Target, addiction module antidote protein: MNKFKELLQEKGYTAYRLNKEHGIPTNTVNDLCNGKTAFSKIRVETALKLSQSLGMTIEEIYLYLYE

Starting nanobody, numbered sequentially along the chain: QVQLVESGGGLVQAGGSLRLSCAASGRGFSHYSVGWFRQAPGKEREIVGAIQSTTGSTYYADSVRGRVTISRDYAQNTVYLQMNSLKPEDTAVYYCAAVLGGLLSAILSESSYTYWGQGTQVTVSS

Everything said here about structures and binding comes from computational prediction, not from measurement.

## Step 1: positions 53, 100 and 103

Changing the nanobody's Ser53 to Thr, Leu100 to Gln and Leu103 to His decreases predicted affinity. In the parent, here the starting design, Ser53 of CDR2 hydrogen-bonds to target Glu60. In CDR3, Leu100 rests against target Leu7, Met56 and Tyr64, and Leu103 against Gly55 and Met56. The variant cannot be placed reliably, plausibly because polar groups suit this largely nonpolar surface poorly, and the parent stays.

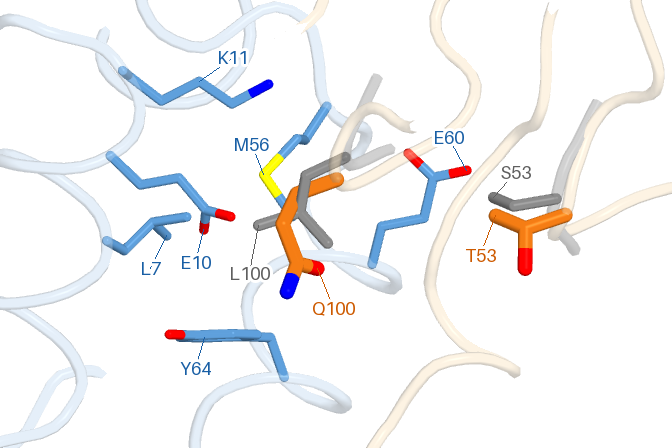
Leu100 to Gln and Ser53 to Thr, with old side chains gray, new ones orange, and target residues including Met56, Glu60 and Tyr64 blue. Each close-up shows one of several predicted models, with close polar atoms joined by dashes; the text counts only contacts that most of the models share.

## Step 2: positions 28, 54 and 55

With Gly28 to Thr, Thr54 to Arg and Thr55 to Ser, predicted affinity is essentially unchanged. Binder positions 28 and 55 make no lasting contact before or after. Thr54 hydrogen-bonds to and lies against target Glu60, whereas the longer arginine runs along Leu63 and forms a salt bridge with Glu67. This looks like an even trade, and it is not kept.

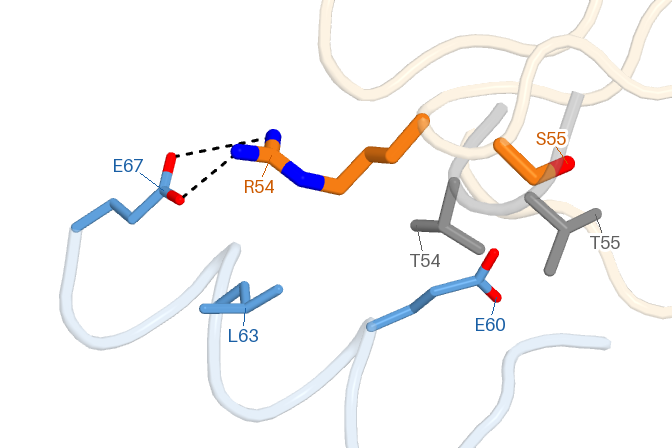
Thr54 to Arg and Thr55 to Ser, with target Glu60, Leu63 and Glu67.

## Step 3: positions 101 and 114

Gly101 to Pro with Thr114 to Arg scores below the parent. Both sit in CDR3, where Gly101 grazes target Gly55, Met56 and Glu60, and Thr114 just reaches Glu10. No dependable pose emerges. Proline may restrict a backbone that needs glycine's freedom, though the arginine could also contribute.

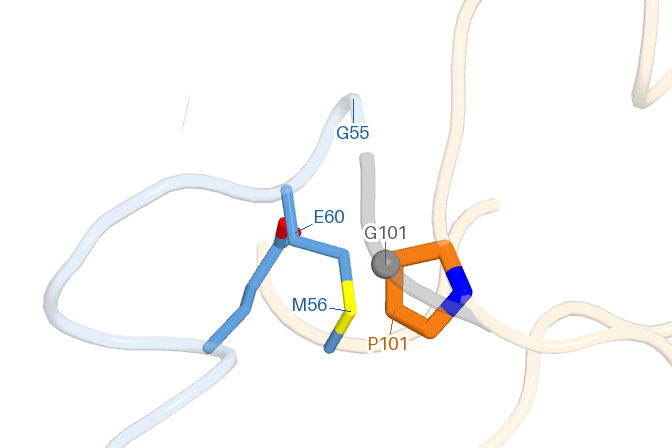
Gly101 to Pro, with target Gly55, Met56 and Glu60.

## Step 4: positions 32, 100 and 103

Predicted affinity decreases with Tyr32 to Thr, Leu100 to Met and Leu103 to Ser. Tyr32 in CDR1 hydrogen-bonds to target Glu10, which threonine is probably too short to reach. Methionine is hydrophobic but more flexible than leucine, and serine offers little to cover target Gly55 and Met56. With the binding mode uncertain, these costs cannot be separated.

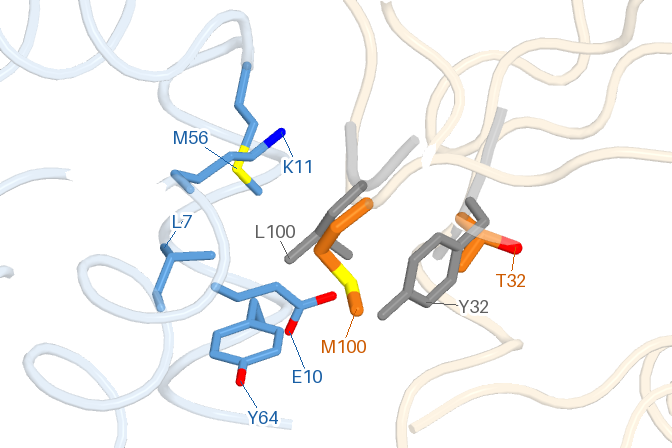
Leu100 to Met and Tyr32 to Thr, with target Leu7, Glu10, Met56 and Tyr64.

## Step 5: positions 31, 100 and 101

The combination of His31 to Ser, Leu100 to His and Gly101 to Phe scores below the parent. His31 in CDR1 supplies a hydrogen bond to target Glu67 that a short serine may miss. The other substitutions put two rings side by side where leucine and glycine lie over target Met56. Crowding would be a reasonable explanation, but the complex is too uncertain to show it.

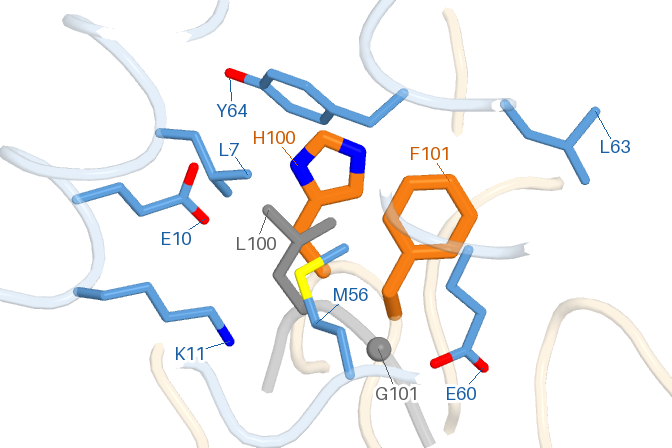
Leu100 to His and Gly101 to Phe, with target Leu7, Met56, Glu60 and Tyr64.

## Step 6: positions 53 and 101

Ser53 to Trp together with Gly101 to Gln decreases predicted affinity. Both original residues are small and close to target Glu60, and tryptophan lacks the hydroxyl that Ser53 offers it. No convincing arrangement is found, perhaps because the added bulk has nowhere to go. The starting design remains the parent.

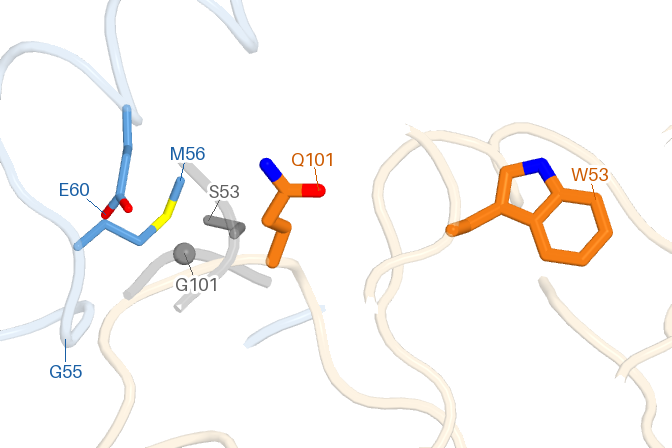
Gly101 to Gln and Ser53 to Trp, with target Gly55, Met56 and Glu60.

## Step 7: positions 30, 54 and 111

Ser30 to Arg, Thr54 to Arg and Ser111 to Gly increase predicted affinity. Ser30 in CDR1 has no steady partner, but Arg30 forms a salt bridge with target Glu67. Arg54 again exchanges Glu60 for Leu63 and Glu67, so two positive side chains now meet one acidic residue. Position 111 stays clear of the target.

Since Arg54 makes the same contacts in step 2 without a gain, Arg30 is a tempting explanation, though it is not tested alone. All three substitutions pass into the new parent.

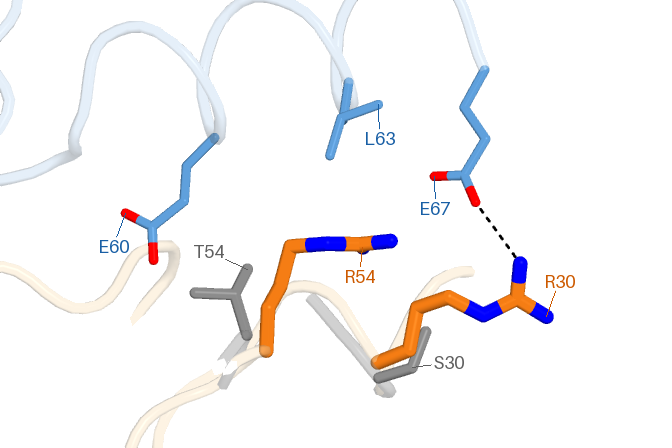
Thr54 to Arg and Ser30 to Arg, with target Glu60, Leu63 and Glu67.

## Step 8: positions 100 and 102

Leu100 to Phe with Gly102 to Leu scores far below the new parent. Besides its nonpolar contacts, Leu100 makes a backbone hydrogen bond to target Lys11, while the Gly102 backbone bonds to Glu60. The variant has no trustworthy pose. Both replacements are hydrophobic, so the likelier trouble is size, with larger side chains pushing the loop away from its partners.

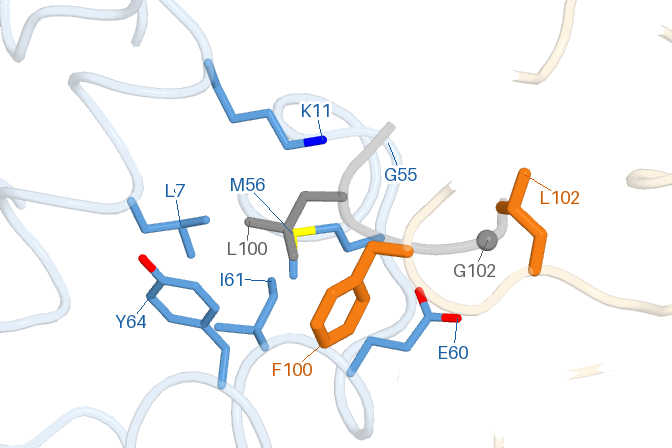
Leu100 to Phe and Gly102 to Leu, with target Leu7, Lys11, Met56, Glu60 and Tyr64.

## Step 9: positions 52, 54 and 99

Predicted affinity decreases on changing Gln52 to Arg, Arg54 to Ser and Val99 to Phe. Serine cannot reproduce the reach of Arg54 across target Leu63 to Glu67, and the charge moves to a CDR2 position with no steady contact in the parent. Val99 in CDR3 only brushes target Lys11. The placement becomes unreliable, so the share of each substitution is unknown.

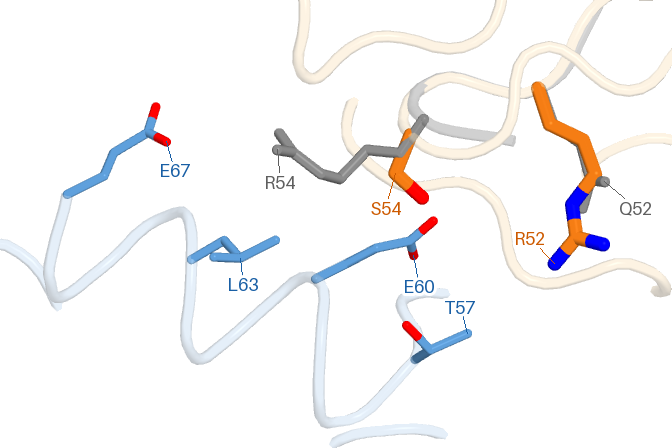
Arg54 to Ser and Gln52 to Arg, with target Glu60, Leu63 and Glu67.

## Step 10: positions 99 and 101

Val99 to Tyr and Gly101 to Lys cause a large decrease in predicted affinity. The original residues touch the target only lightly, but they flank the binder's well-seated Leu100. The prediction settles on no clear complex. Large neighbors may disturb how that leucine is presented, so a light contact need not mean spare room.

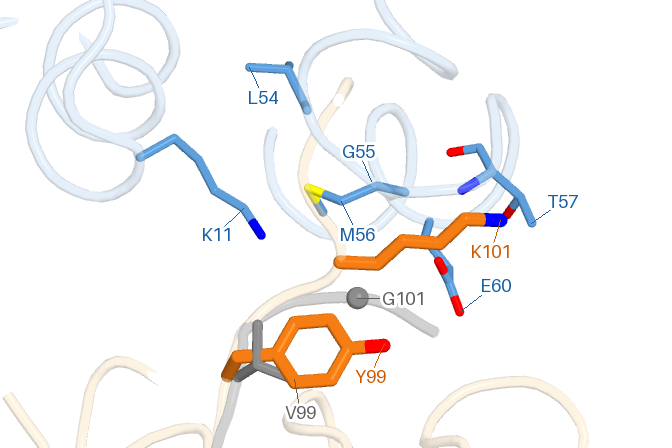
Gly101 to Lys and Val99 to Tyr, overlaid on the parent's pose, with target Lys11, Gly55, Met56 and Glu60.

## Step 11: positions 53 and 101

Ser53 to Ala paired with Gly101 to Arg scores far below the parent. Alanine removes the hydroxyl that bonds to target Glu60. Arginine might seem a good partner for that glutamate, yet no reliable pose results. Every replacement of Gly101 so far accompanies a decrease, which suggests that space or backbone shape matters more there than charge.

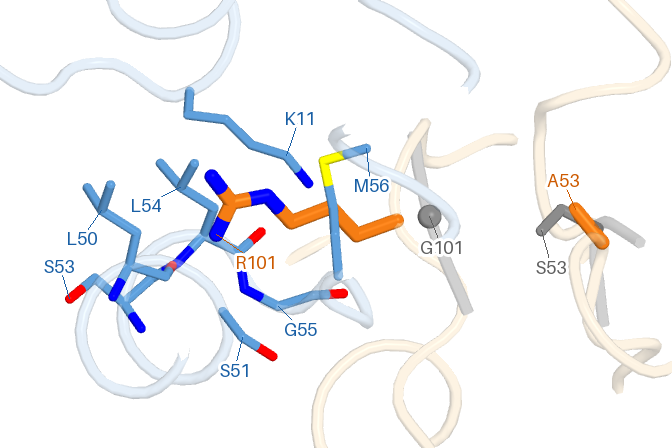
Gly101 to Arg and Ser53 to Ala, overlaid on the parent's pose, with target Lys11, Leu54, Gly55 and Met56.

## Step 12: positions 31 and 100

With His31 to Met and Leu100 to Asp, predicted affinity decreases sharply. In this parent His31 leans on target Tyr64, as does Leu100. Aspartate would bring a short, charged side chain onto the nonpolar patch, with acidic Glu10 and Glu60 nearby. That is probably costly, although the pose is unresolved and the methionine may play a part.

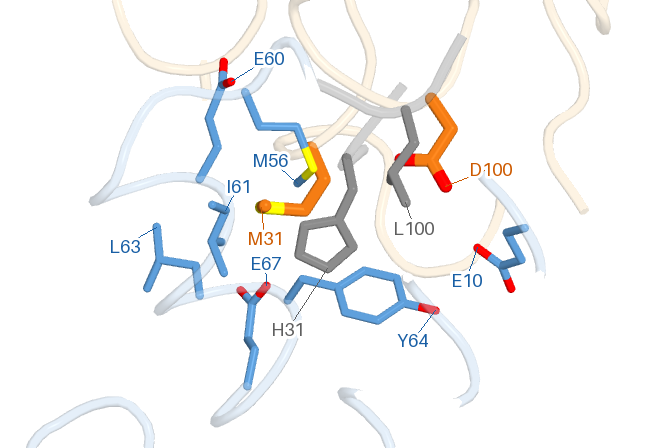
Leu100 to Asp and His31 to Met, with target Glu10, Met56, Glu60 and Tyr64.

## Step 13: positions 101 and 102

Changing Gly101 to Pro and Gly102 to Tyr leaves the variant far below the parent's score. The glycine pair lies close to the target and supplies a backbone hydrogen bond to its Glu60. A rigid proline followed by a bulky ring may be unable to follow that path, and the variant is not docked with any certainty. The step 7 design remains the parent.

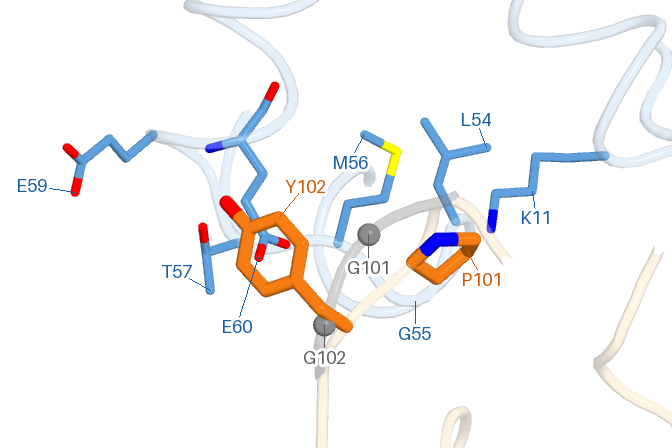
Gly102 to Tyr and Gly101 to Pro, overlaid on the parent's pose, with target Gly55, Met56 and Glu60.

## Step 14: positions 32, 99 and 115

Tyr32 to Phe, Val99 to Ile and Tyr115 to Arg increase predicted affinity. Phe32 gives up the hydrogen bond to target Glu10 but keeps its ring against that residue. In CDR3, Arg115 replaces tyrosine's packing on Glu10 with a salt bridge, while Ile99, like valine, just skims Lys11.

Elsewhere, the binder's Thr114 gains a hydrogen bond to Glu10 and Leu100 now packs against it, while Ser53 loses its bond to Glu60. The fuller engagement of Glu10 plausibly explains the gain, without singling out one substitution. This variant becomes the parent.

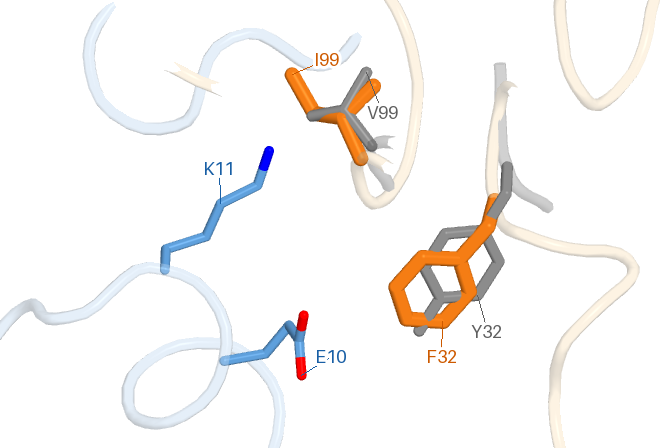
Tyr32 to Phe and Val99 to Ile, with target Glu10 and Lys11.

## Step 15: positions 30, 32 and 102

Predicted affinity decreases steeply with Arg30 to Leu, Phe32 to Leu and Gly102 to Val. These remove a charge paired with target Glu67, take the ring away from Glu10, and add a branched side chain where the backbone bonds to Glu60. Three parts of the interface are challenged at once, and no credible pose remains to tell them apart.

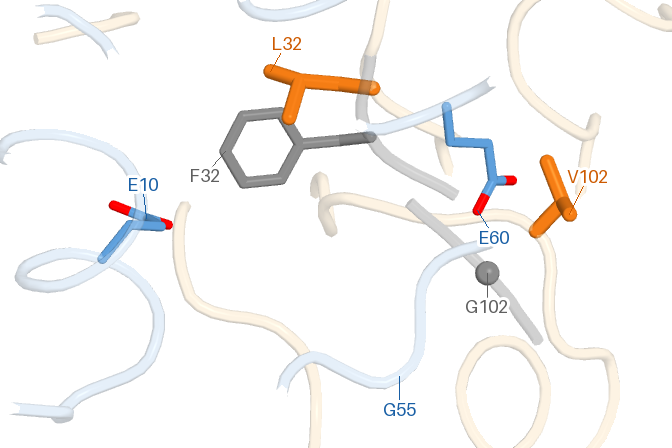
Gly102 to Val and Phe32 to Leu, with target Glu10, Gly55 and Glu60.

## Step 16: positions 27, 30 and 100

Arg27 to Lys, Arg30 to Lys and Leu100 to Arg score below the parent. In CDR1, Arg27 and Arg30 form salt bridges with target Glu6 and Glu67 respectively. Neither lysine holds a steady contact, so charge alone appears insufficient.

Arg100 keeps the backbone bond to Lys11 and the packing on Met56 and Tyr64, presumably through its aliphatic stem. It gains a salt bridge with Glu10 but no longer packs on Leu7 or Lys11. The binder's His31, Phe32 and Arg54 also lose their packing on Tyr64, Glu10 and Leu63. One new ion pair seems not to repay these losses, and the parent stays.

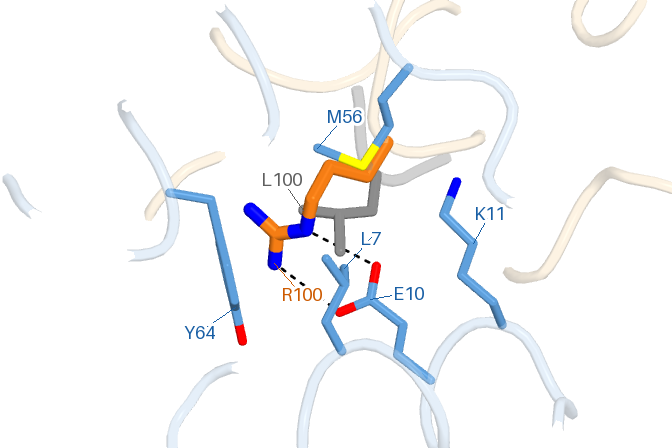
Leu100 to Arg, with target Leu7, Glu10, Lys11, Met56 and Tyr64.

## Step 17: positions 53 and 99

Ser53 to Ile, with Ile99 back to Val, gives a large increase in predicted affinity. Ser53 by now only grazes target Glu60, Ile53 has no steady contact, and position 99 still just brushes Lys11. The binder's Thr114 gains packing on Glu10, while Leu100 loses Leu7 and Leu103 loses its backbone hydrogen bond with Gly55.

These contacts do not explain the gain, which may come from how the loops are supported. Both substitutions are kept. Ile53 also shows that the earlier decreases involving position 53 do not establish a need for serine.

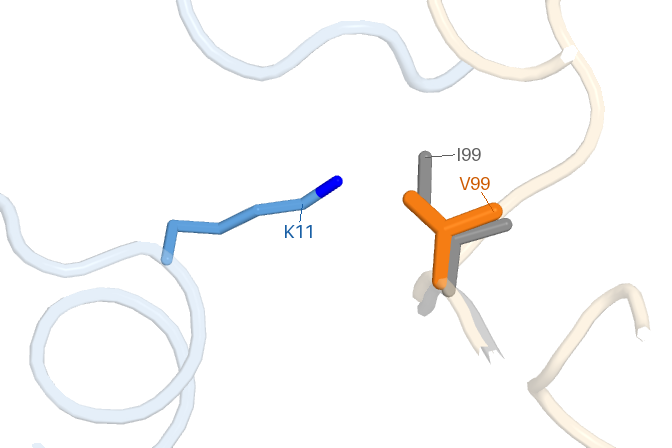
Ile99 to Val, with target Lys11.

## What the target wants from a binder

The step 17 design is the best overall, scoring far above the start with a confidently predicted interface. It carries Ser30 to Arg, Tyr32 to Phe, Ser53 to Ile, Thr54 to Arg, Ser111 to Gly and Tyr115 to Arg.

Final sequence: QVQLVESGGGLVQAGGSLRLSCAASGRGFRHFSVGWFRQAPGKEREIVGAIQIRTGSTYYADSVRGRVTISRDYAQNTVYLQMNSLKPEDTAVYYCAAVLGGLLSAILSEGSYTRWGQGTQVTVSS

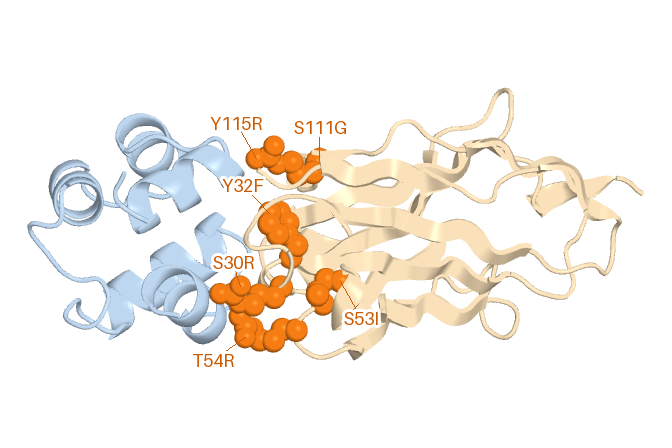
The final complex, with the target pale blue, the binder pale orange, and side chains that differ from the start as orange spheres.

The predictions favor a compact, nonpolar CDR3 center. The binder's Leu100 lies against target Met56, Tyr64 and Glu10, with its backbone bonded to Lys11. Leu103 covers target Gly55, Met56 and Thr57, and Ala106 also meets Gly55. Between the leucines, Gly101 and Gly102 carry the loop close to the target, the latter bonding to Glu60.

Around this center, the predictions favor arginines facing target glutamates, supported by packing. Arg30 and Arg54 pair with target Glu67, while His31 rests on Tyr64 and Arg54 on Leu63. Arg115 pairs with target Glu10, alongside the ring of Phe32 and a hydrogen bond from Thr114. The best design has Ile53 and Val99, though their roles are unexplained.

The predictions disfavor replacing Leu100 or either glycine, putting polar residues at 103 or aromatic ones at 99, and exchanging the CDR1 arginines for lysine. Because every substitution is tested alongside others, these are patterns across variants, and the cost of any single change remains uncertain.